# Fitting a minibinder to a Cro/C1-type helix-turn-helix protein

The binder covers a largely helical surface in the C-terminal half of its target, a Cro/C1-type helix-turn-helix domain-containing protein. Nonpolar patches there lie among charged side chains. Nothing here is measured in a lab: structures and outcomes alike are computed.

Target sequence: MFAQNIKKLRKQYGYTQTQMAEKLGVAKTTYASYEQDRRTPDTNIQNKIADLFETSLDALHGREKLNEVEVESLFFNHIEGLNELPKEEQDRIIQNLLEQGAFLVERSKRNNI

Starting binder, with three helices: SPSEERKRRVREFAKEFWRLLQEAGASPEDARELTRLAIVIFAILDKRGEEPSEELENFIRQIVEMFKEAANQ

A model of the two together, with the target as the first chain:
Amino acid sequence: MFAQNIKKLRKQYGYTQTQMAEKLGVAKTTYASYEQDRRTPDTNIQNKIADLFETSLDALHGREKLNEVEVESLFFNHIEGLNELPKEEQDRIIQNLLEQGAFLVERSKRNNI
Amino acid sequence: SPSEERKRRVREFAKEFWRLLQEAGASPEDARELTRLAIVIFAILDKRGEEPSEELENFIRQIVEMFKEAANQ
Repeated sequence: MFAQNIKKLRKQYGYTQTQMAEKLGVAKTTYASYEQDRRTPDTNIQNKIADLFETSLDALHGREKLNEVEVESLFFNHIEGLNELPKEEQDRIIQNLLEQGAFLVERSKRNNI
Repeated sequence: SPSEERKRRVREFAKEFWRLLQEAGASPEDARELTRLAIVIFAILDKRGEEPSEELENFIRQIVEMFKEAANQ
């Protein structure tokens, strides 16, 4: 999970393994072993990776859960009023969001090559 | 209340979608962004009393499968 997640994030940020190694203060071969799940970085390096990608250790280890307060805030502040729009406008919003989602998937897919 | 019940359905959808994306290997950032989009779509359809369209379900399934394939490489 961790090795897989840092590889995906590195590709999303457009960094090479060499650039990651340089940013973390480790040899390239050491960084490559992290992505191959052959070596586990110590806590200090894990924290640097989390900071670099603006995420948490829990997220890197696949333990992050969606915050219920965040969901309720999104619902109250952004969603509840949308149903007051004409149905045609609601349908247009849905279509635009589906297109945005497809774009995000394609972009993420490119970063994983 | 009806509003509270709707919030529960949206919350449960969001948690399940988030979980599926994380299990499929999506980055935390991708999972967050995609979940936000899916929440809005689901909430609009749920309020109108419409079942999620086949297109939305296929889109969600396609996203999950794409991330699963990326994780297996």

Mutations always refer to the binder, and target residues are marked as such. Each mutant is built on the current lead, the best design up to that point.

## 1. L37→I

Problem: How would L37→I, in helix 2, change the interaction with the target?

Solution: It is predicted to strengthen it, and this mutant becomes the current lead. Leucine rests against target Q100, while isoleucine also reaches target L97. Branching closer to the backbone probably fits this partly nonpolar surface better.

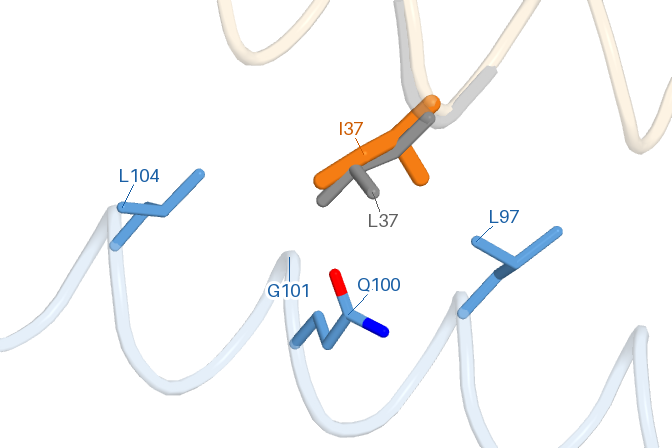
L37→I near target L97, Q100, G101 and L104, with the old side chain gray, the new one orange and target residues blue. These views use one predicted model apiece and draw its polar contacts as dashes; a bond that most other predictions lack is treated as absent in the text.

## 2. R6→Y, I37→S, V40→I, I44→L

Problem: Imagine the current lead with R6→Y in helix 1 and I37→S, V40→I and I44→L in helix 2. How would its affinity compare?

Solution: Predicted affinity is lower, so the lead stays. R6 had met target F75 and N83, while I37, V40 and I44 covered a patch including target I79, L82, I94 and L97. The mutant cannot be placed reliably, so its contacts are unknown. Small, polar serine may leave target L97 poorly covered.

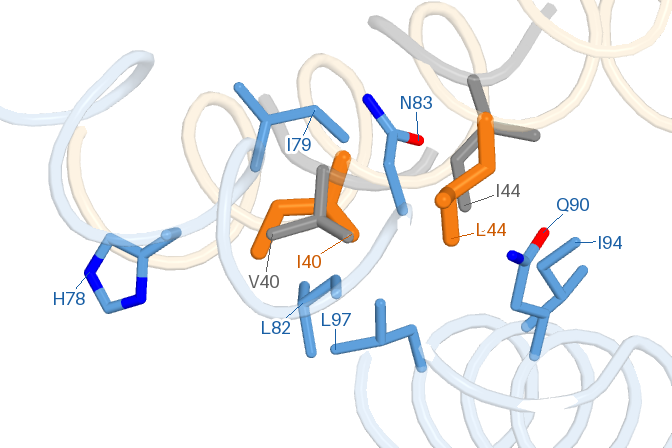
I44→L and V40→I near target I79, L82, I94 and L97.

## 3. P28→V, I44→H, E50→T

Problem: How do P28→V and I44→H in helix 2, with E50→T in the following loop, rate as a modification?

Solution: Very harmful to predicted binding, and they are dropped. P28 and E50 only grazed the target, but I44 nestled against target L82, Q90 and I94. Polar histidine in that mostly greasy site is the natural suspect, though no dependable pose confirms it.

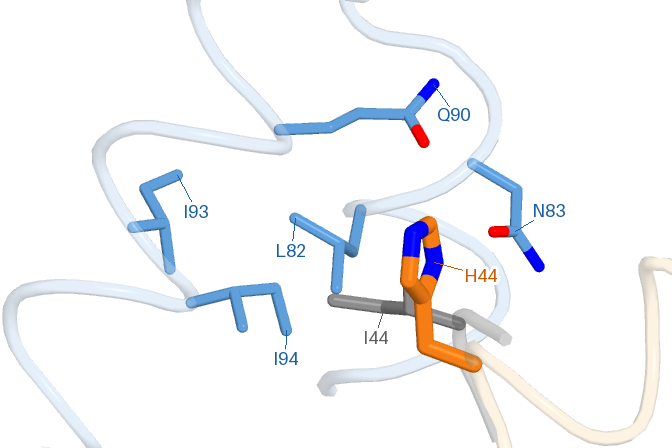
I44→H near target L82, N83, Q90 and I94.

## 4. W18→V, Q22→E, L45→N, R48→S

Problem: True or false: with W18→V and Q22→E in helix 1 and L45→N and R48→S in helix 2, the binder holds less tightly than the current lead.

Solution: True, by a wide predicted margin, so the lead stands. W18 lay along target E64, K65 and L66, hydrogen-bonding to the backbone, with Q22 nearby. L45 covered target I94, and R48 formed a salt bridge with target D91. The new pose is uncertain, but smaller side chains at 18 and 48 plausibly weaken two separate anchors.

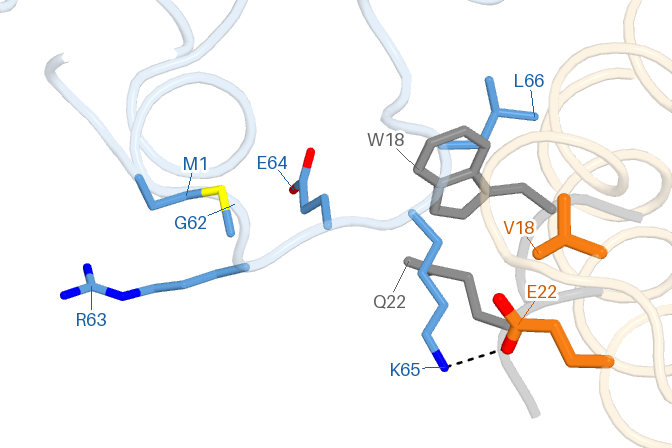
W18→V and Q22→E near target E64, K65 and L66.

## 5. D30→E

Problem: Does D30→E, early in helix 2, improve affinity?

Solution: No, predicted affinity holds steady, and D30 stays. Both acids lean on target S108 and hydrogen-bond to it, so the extra length seems to add little.

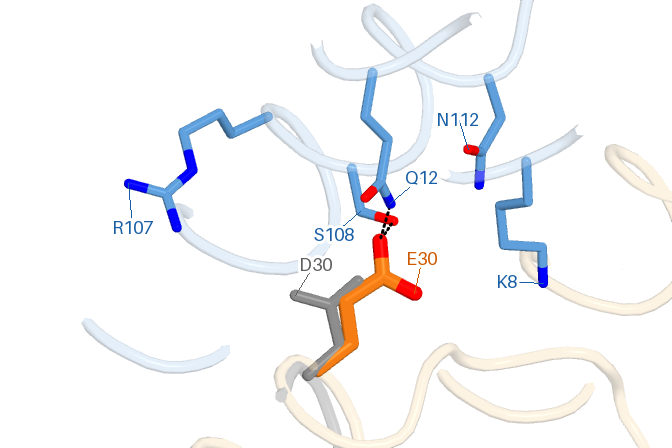
D30→E near target R107, S108 and N112.

## 6. K7→L, S27→P, L34→F, V40→L

Problem: Where should a mutant with K7→L in helix 1, S27→P in the first loop, and L34→F and V40→L in helix 2 rank against the current lead?

Solution: Above it in predicted binding, and all four mutations carry forward. L7 keeps lysine's contacts with target F75 and F76 and adds target E72. L40 extends beyond target I79 and L97 to L74. F34 stays on target L104 and V105 but leaves G101, while P27 only skims the target. Elsewhere, R48 gains a hydrogen bond to target Q90 as I44 loses one to target N83. Fuller nonpolar coverage may explain the gain, but no mutation is isolated.

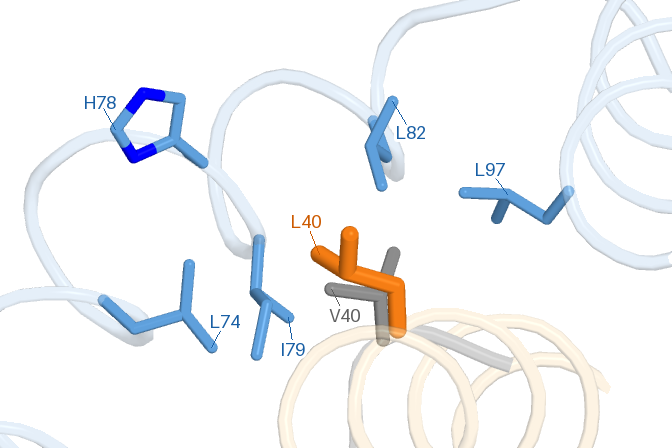
V40→L near target L74, I79 and L97.

## 7. S3→E

Problem: What would S3→E, at the start of helix 1, do to the interaction?

Solution: It is predicted to change little and is not kept. A hydrogen bond to target E80 gives way to two negative charges close together. That looks unfavorable, but perhaps a helix tip can accommodate it.

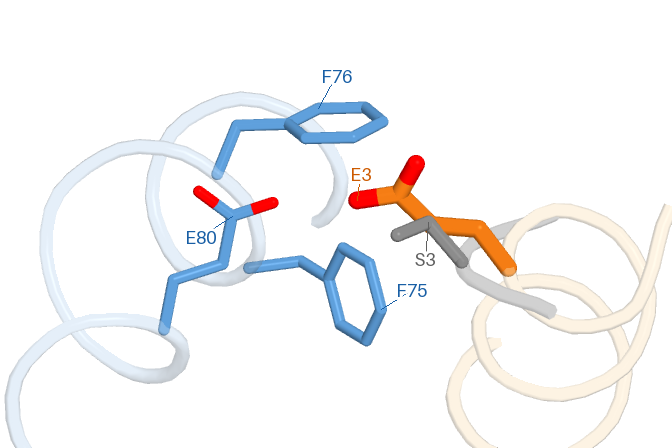
S3→E near target F75, F76 and E80.

## 8. D30→A, R48→K, M66→Q

Problem: Suppose the current lead takes D30→A and R48→K in helix 2 and M66→Q in helix 3. How would affinity compare?

Solution: Predicted affinity is far lower, and the lead is unchanged. Position 30 makes only glancing contact before and after. K48 preserves the salt bridge with target D91 but loses arginine's hydrogen bond to target Q90. Q66 retains target K109 but gives up methionine's contacts with target V105 and S108. E33 also loses its salt bridge with target R107. These losses may add up.

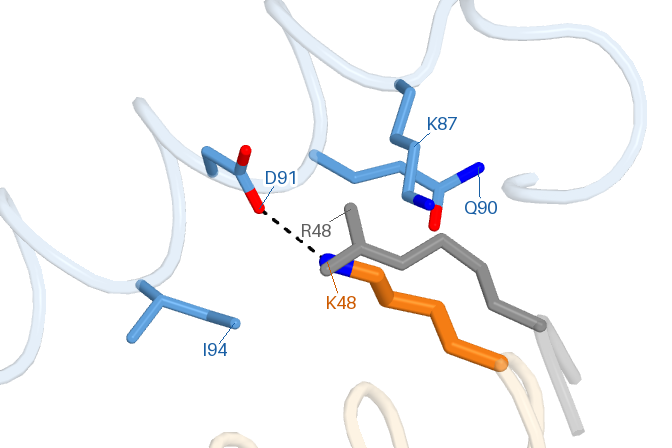
R48→K near target K87, Q90 and D91.

## 9. G25→Q, I44→A, R48→N, M66→S

Problem: How would you rate G25→Q in the first loop, I44→A and R48→N in helix 2, and M66→S in helix 3?

Solution: Strongly harmful to predicted binding, so none is kept. Position 25 had little contact to lose. A44 still meets target I94 but no longer L82 or Q90. N48 loses arginine's links to target Q90 and D91, and S66 merely brushes target S108 and K109. The shorter side chains apparently cannot span the gap.

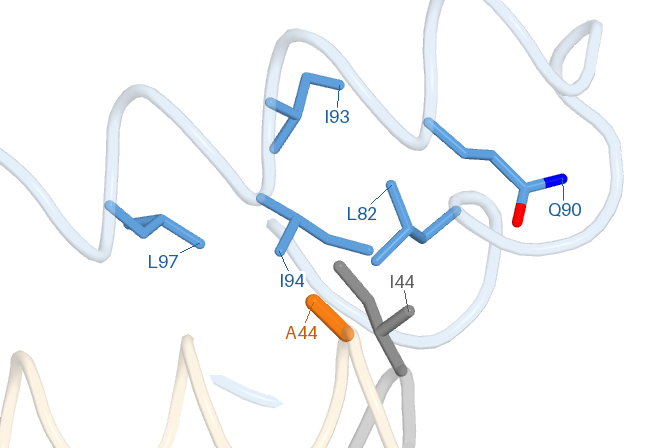
I44→A near target L82, Q90 and I94.

## 10. D30→E, K47→A, Q62→S

Problem: True or false: D30→E and K47→A in helix 2, with Q62→S in helix 3, loosen binding.

Solution: False; predicted binding is tighter, and this becomes the current lead. D30 had only faint contact in the previous lead, whereas E30 hydrogen-bonds to target S108. A47 touches target N83 as lysine did, and S62 gives up a marginal contact with target V105. Glutamate's reach may help, but D30→E alone was neutral on an earlier lead, so credit stays with the group.

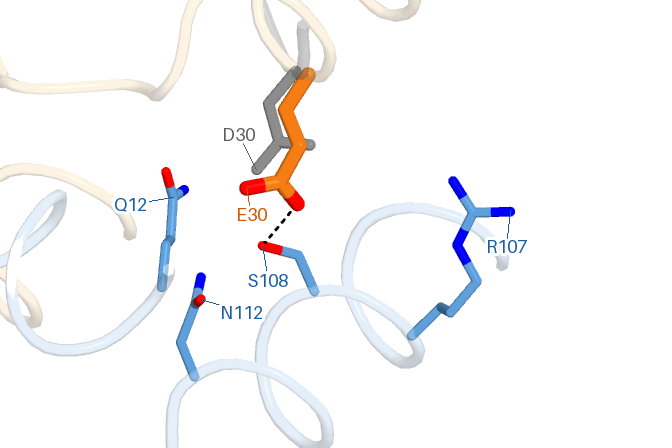
D30→E near target R107, S108 and N112.

## 11. R36→K, A43→G, E51→P, I63→A

Problem: Is affinity improved by R36→K and A43→G in helix 2, E51→P in the second loop and I63→A in helix 3?

Solution: Yes, predicted affinity rises, and all four join the lead. K36 keeps arginine's contact with target L74 and adds a salt bridge with target E70. G43 eases away from target I79, while positions 51 and 63 remain largely off the interface. Elsewhere, A14 gains target V71 and I37 gains target L104, though L40 loses target I79. The charge pair and a resettled fit may both contribute.

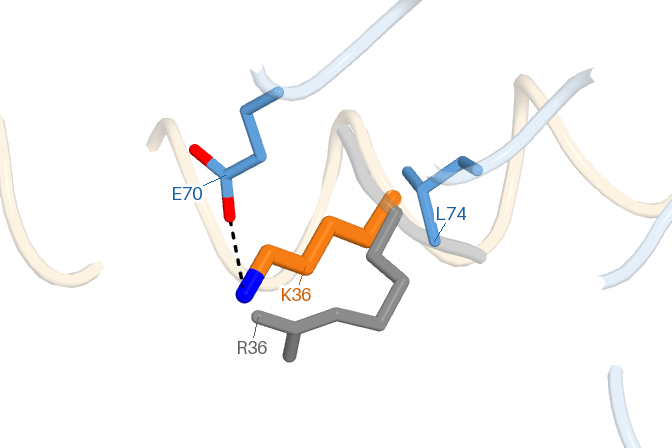
R36→K near target E70 and L74.

## 12. Q22→R

Problem: How should Q22→R, in helix 1, rank against the current lead?

Solution: About level in predicted binding, so Q22 remains. Glutamine hydrogen-bonds to the backbone of target E64, whereas arginine only skims target G62 and E64. The bond seems dispensable, and the nearby acid yields no salt bridge.

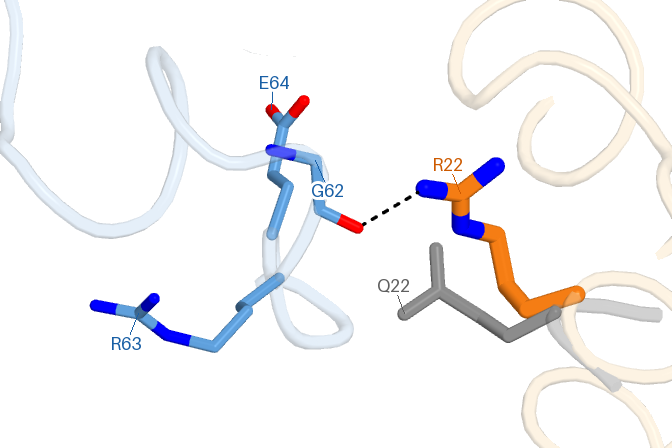
Q22→R near target G62, R63 and E64.

## 13. K15→E, P27→V, G43→D, F59→M

Problem: How would K15→E in helix 1, P27→V in the first loop, G43→D in helix 2 and F59→M in helix 3 change the interaction?

Solution: They are predicted to weaken it greatly and are discarded. E15 replaces a salt bridge to target E68 with like charges, and D43 presses a carboxylate against nonpolar target F75 and I79. V27 picks up target L9, while M59 trades phenylalanine's contact with target V105 for L98. The two new acids are the likeliest causes.

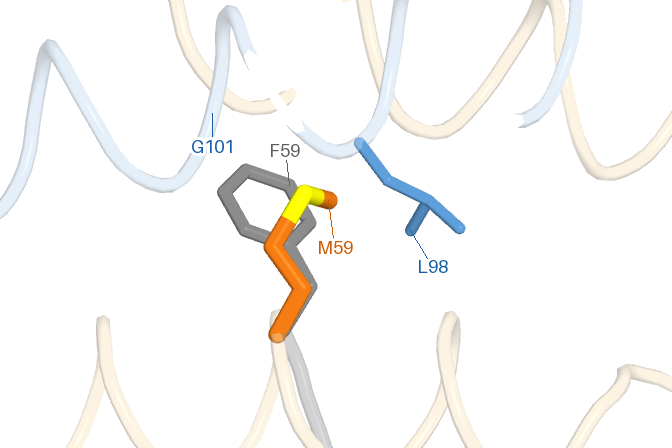
F59→M near target L98 and G101, with the old binder laid onto the new pose.

## 14. S3→A, I41→H, L56→M, M66→R

Problem: Picture the current lead with S3→A in helix 1, I41→H in helix 2, and L56→M and M66→R in helix 3. How would affinity compare?

Solution: It is predicted to be much lower, and the lead holds. A3 cannot hydrogen-bond to target E80, and position 56 stays peripheral. H41 retains target L98 but loses L97, suggesting that a polar ring suits these leucines poorly. R66 adds hydrogen bonds to target S108, which do not rescue the combination.

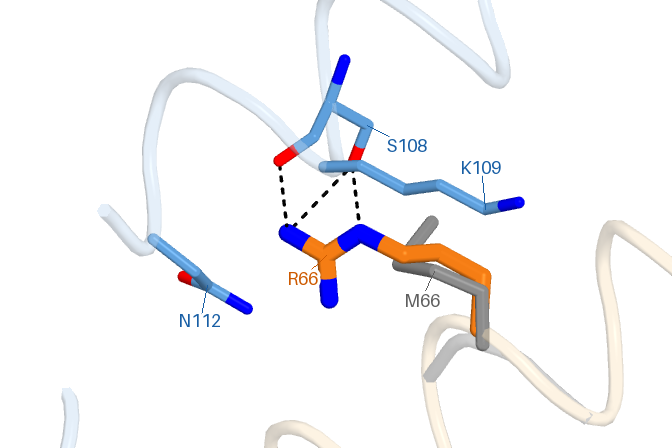
M66→R near target S108, K109 and N112, with the old binder laid onto the new pose.

## 15. F59→Y

Problem: How does F59→Y, in helix 3, rate as a modification?

Solution: Most likely neutral for predicted binding, and F59 stays. Tyrosine still lies over target G101 but leaves target V105, which M66 now reaches. That exchange may explain why the added hydroxyl is tolerated.

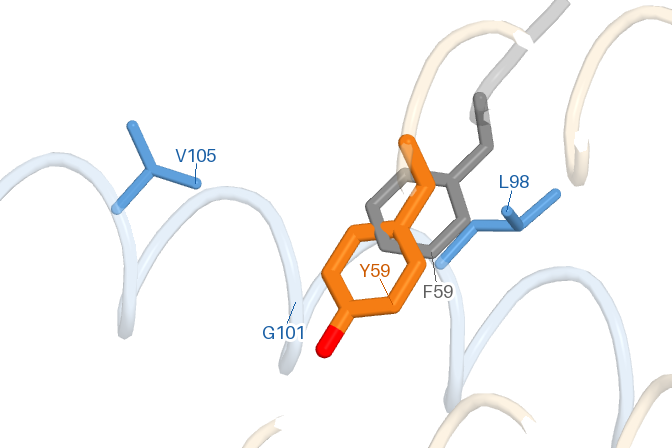
F59→Y near target L98, G101 and V105.

## 16. V10→T, K15→Q, P28→K, E29→S

Problem: True or false: V10→T and K15→Q in helix 1, with P28→K and E29→S in helix 2, loosen binding.

Solution: False; predicted binding is roughly equal, and the lead is retained. T10 sits more loosely against target F75 than valine did. Q15 exchanges the salt bridge with target E68 for a hydrogen bond to the backbone of target L66. K28 turns proline's contact with target E64 into a salt bridge, and position 29 stays clear. Gains and losses may cancel.

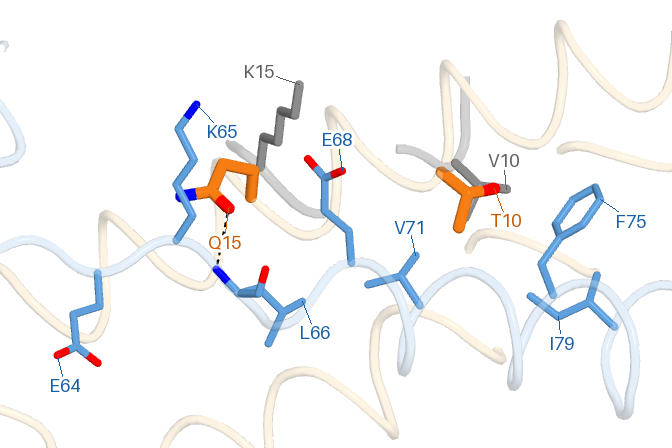
K15→Q and V10→T near target L66, E68, V71 and F75.

## The resulting design

Mutant 11 is the best overall, carrying forward the mutations of mutants 1, 6 and 10. Its modelled interface is confident, and its predicted binding is far better than the starting binder's.

Final sequence: SPSEERLRRVREFAKEFWRLLQEAGAPPEEAREFTKIAILIFGILDARGEPPSEELENFIRSAVEMFKEAANQ

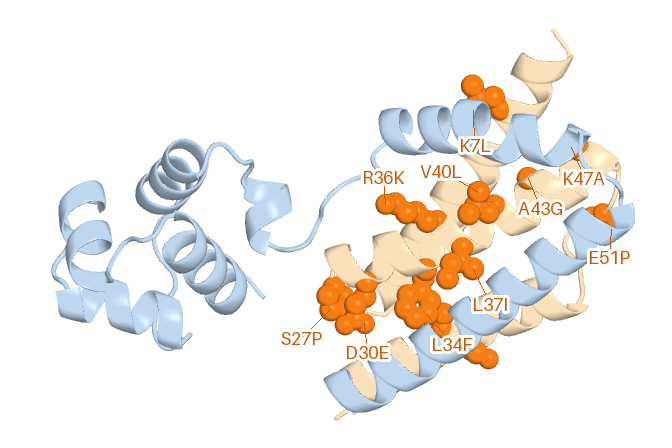
The whole final complex, with the target pale blue, the binder pale orange and side chains that differ from the start as orange spheres.

## What this target wants

The predictions favor a nonpolar face on helix 2. Binder F34, I37, L40, I41, I44 and L45 cover target L82, I94, L97, L98, L104 and V105, and only isoleucine at 37 shows a benefit on its own. On helix 1, L7 and V10 cover target F75, while W18 lies along target E64 to L66. On helix 3, the favored designs have an aromatic ring at 59 and methionine at 66.

Around this core, the predictions favor complementary polar groups: binder R11, K15, R32 and K36 facing target E72, E68, E64 and E70, respectively. Binder R48 pairs with target Q90 and D91, and binder E30 and E33 with target S108 and R107. Binder positions 3 and 22 tolerate the single substitutions tried.

The predictions disfavor small or polar residues at binder positions 37, 41 and 44, acids at 15 and 43, and replacing W18, R48 or M66. These warnings come from combined mutations, so each identifies a suspect rather than an isolated cause.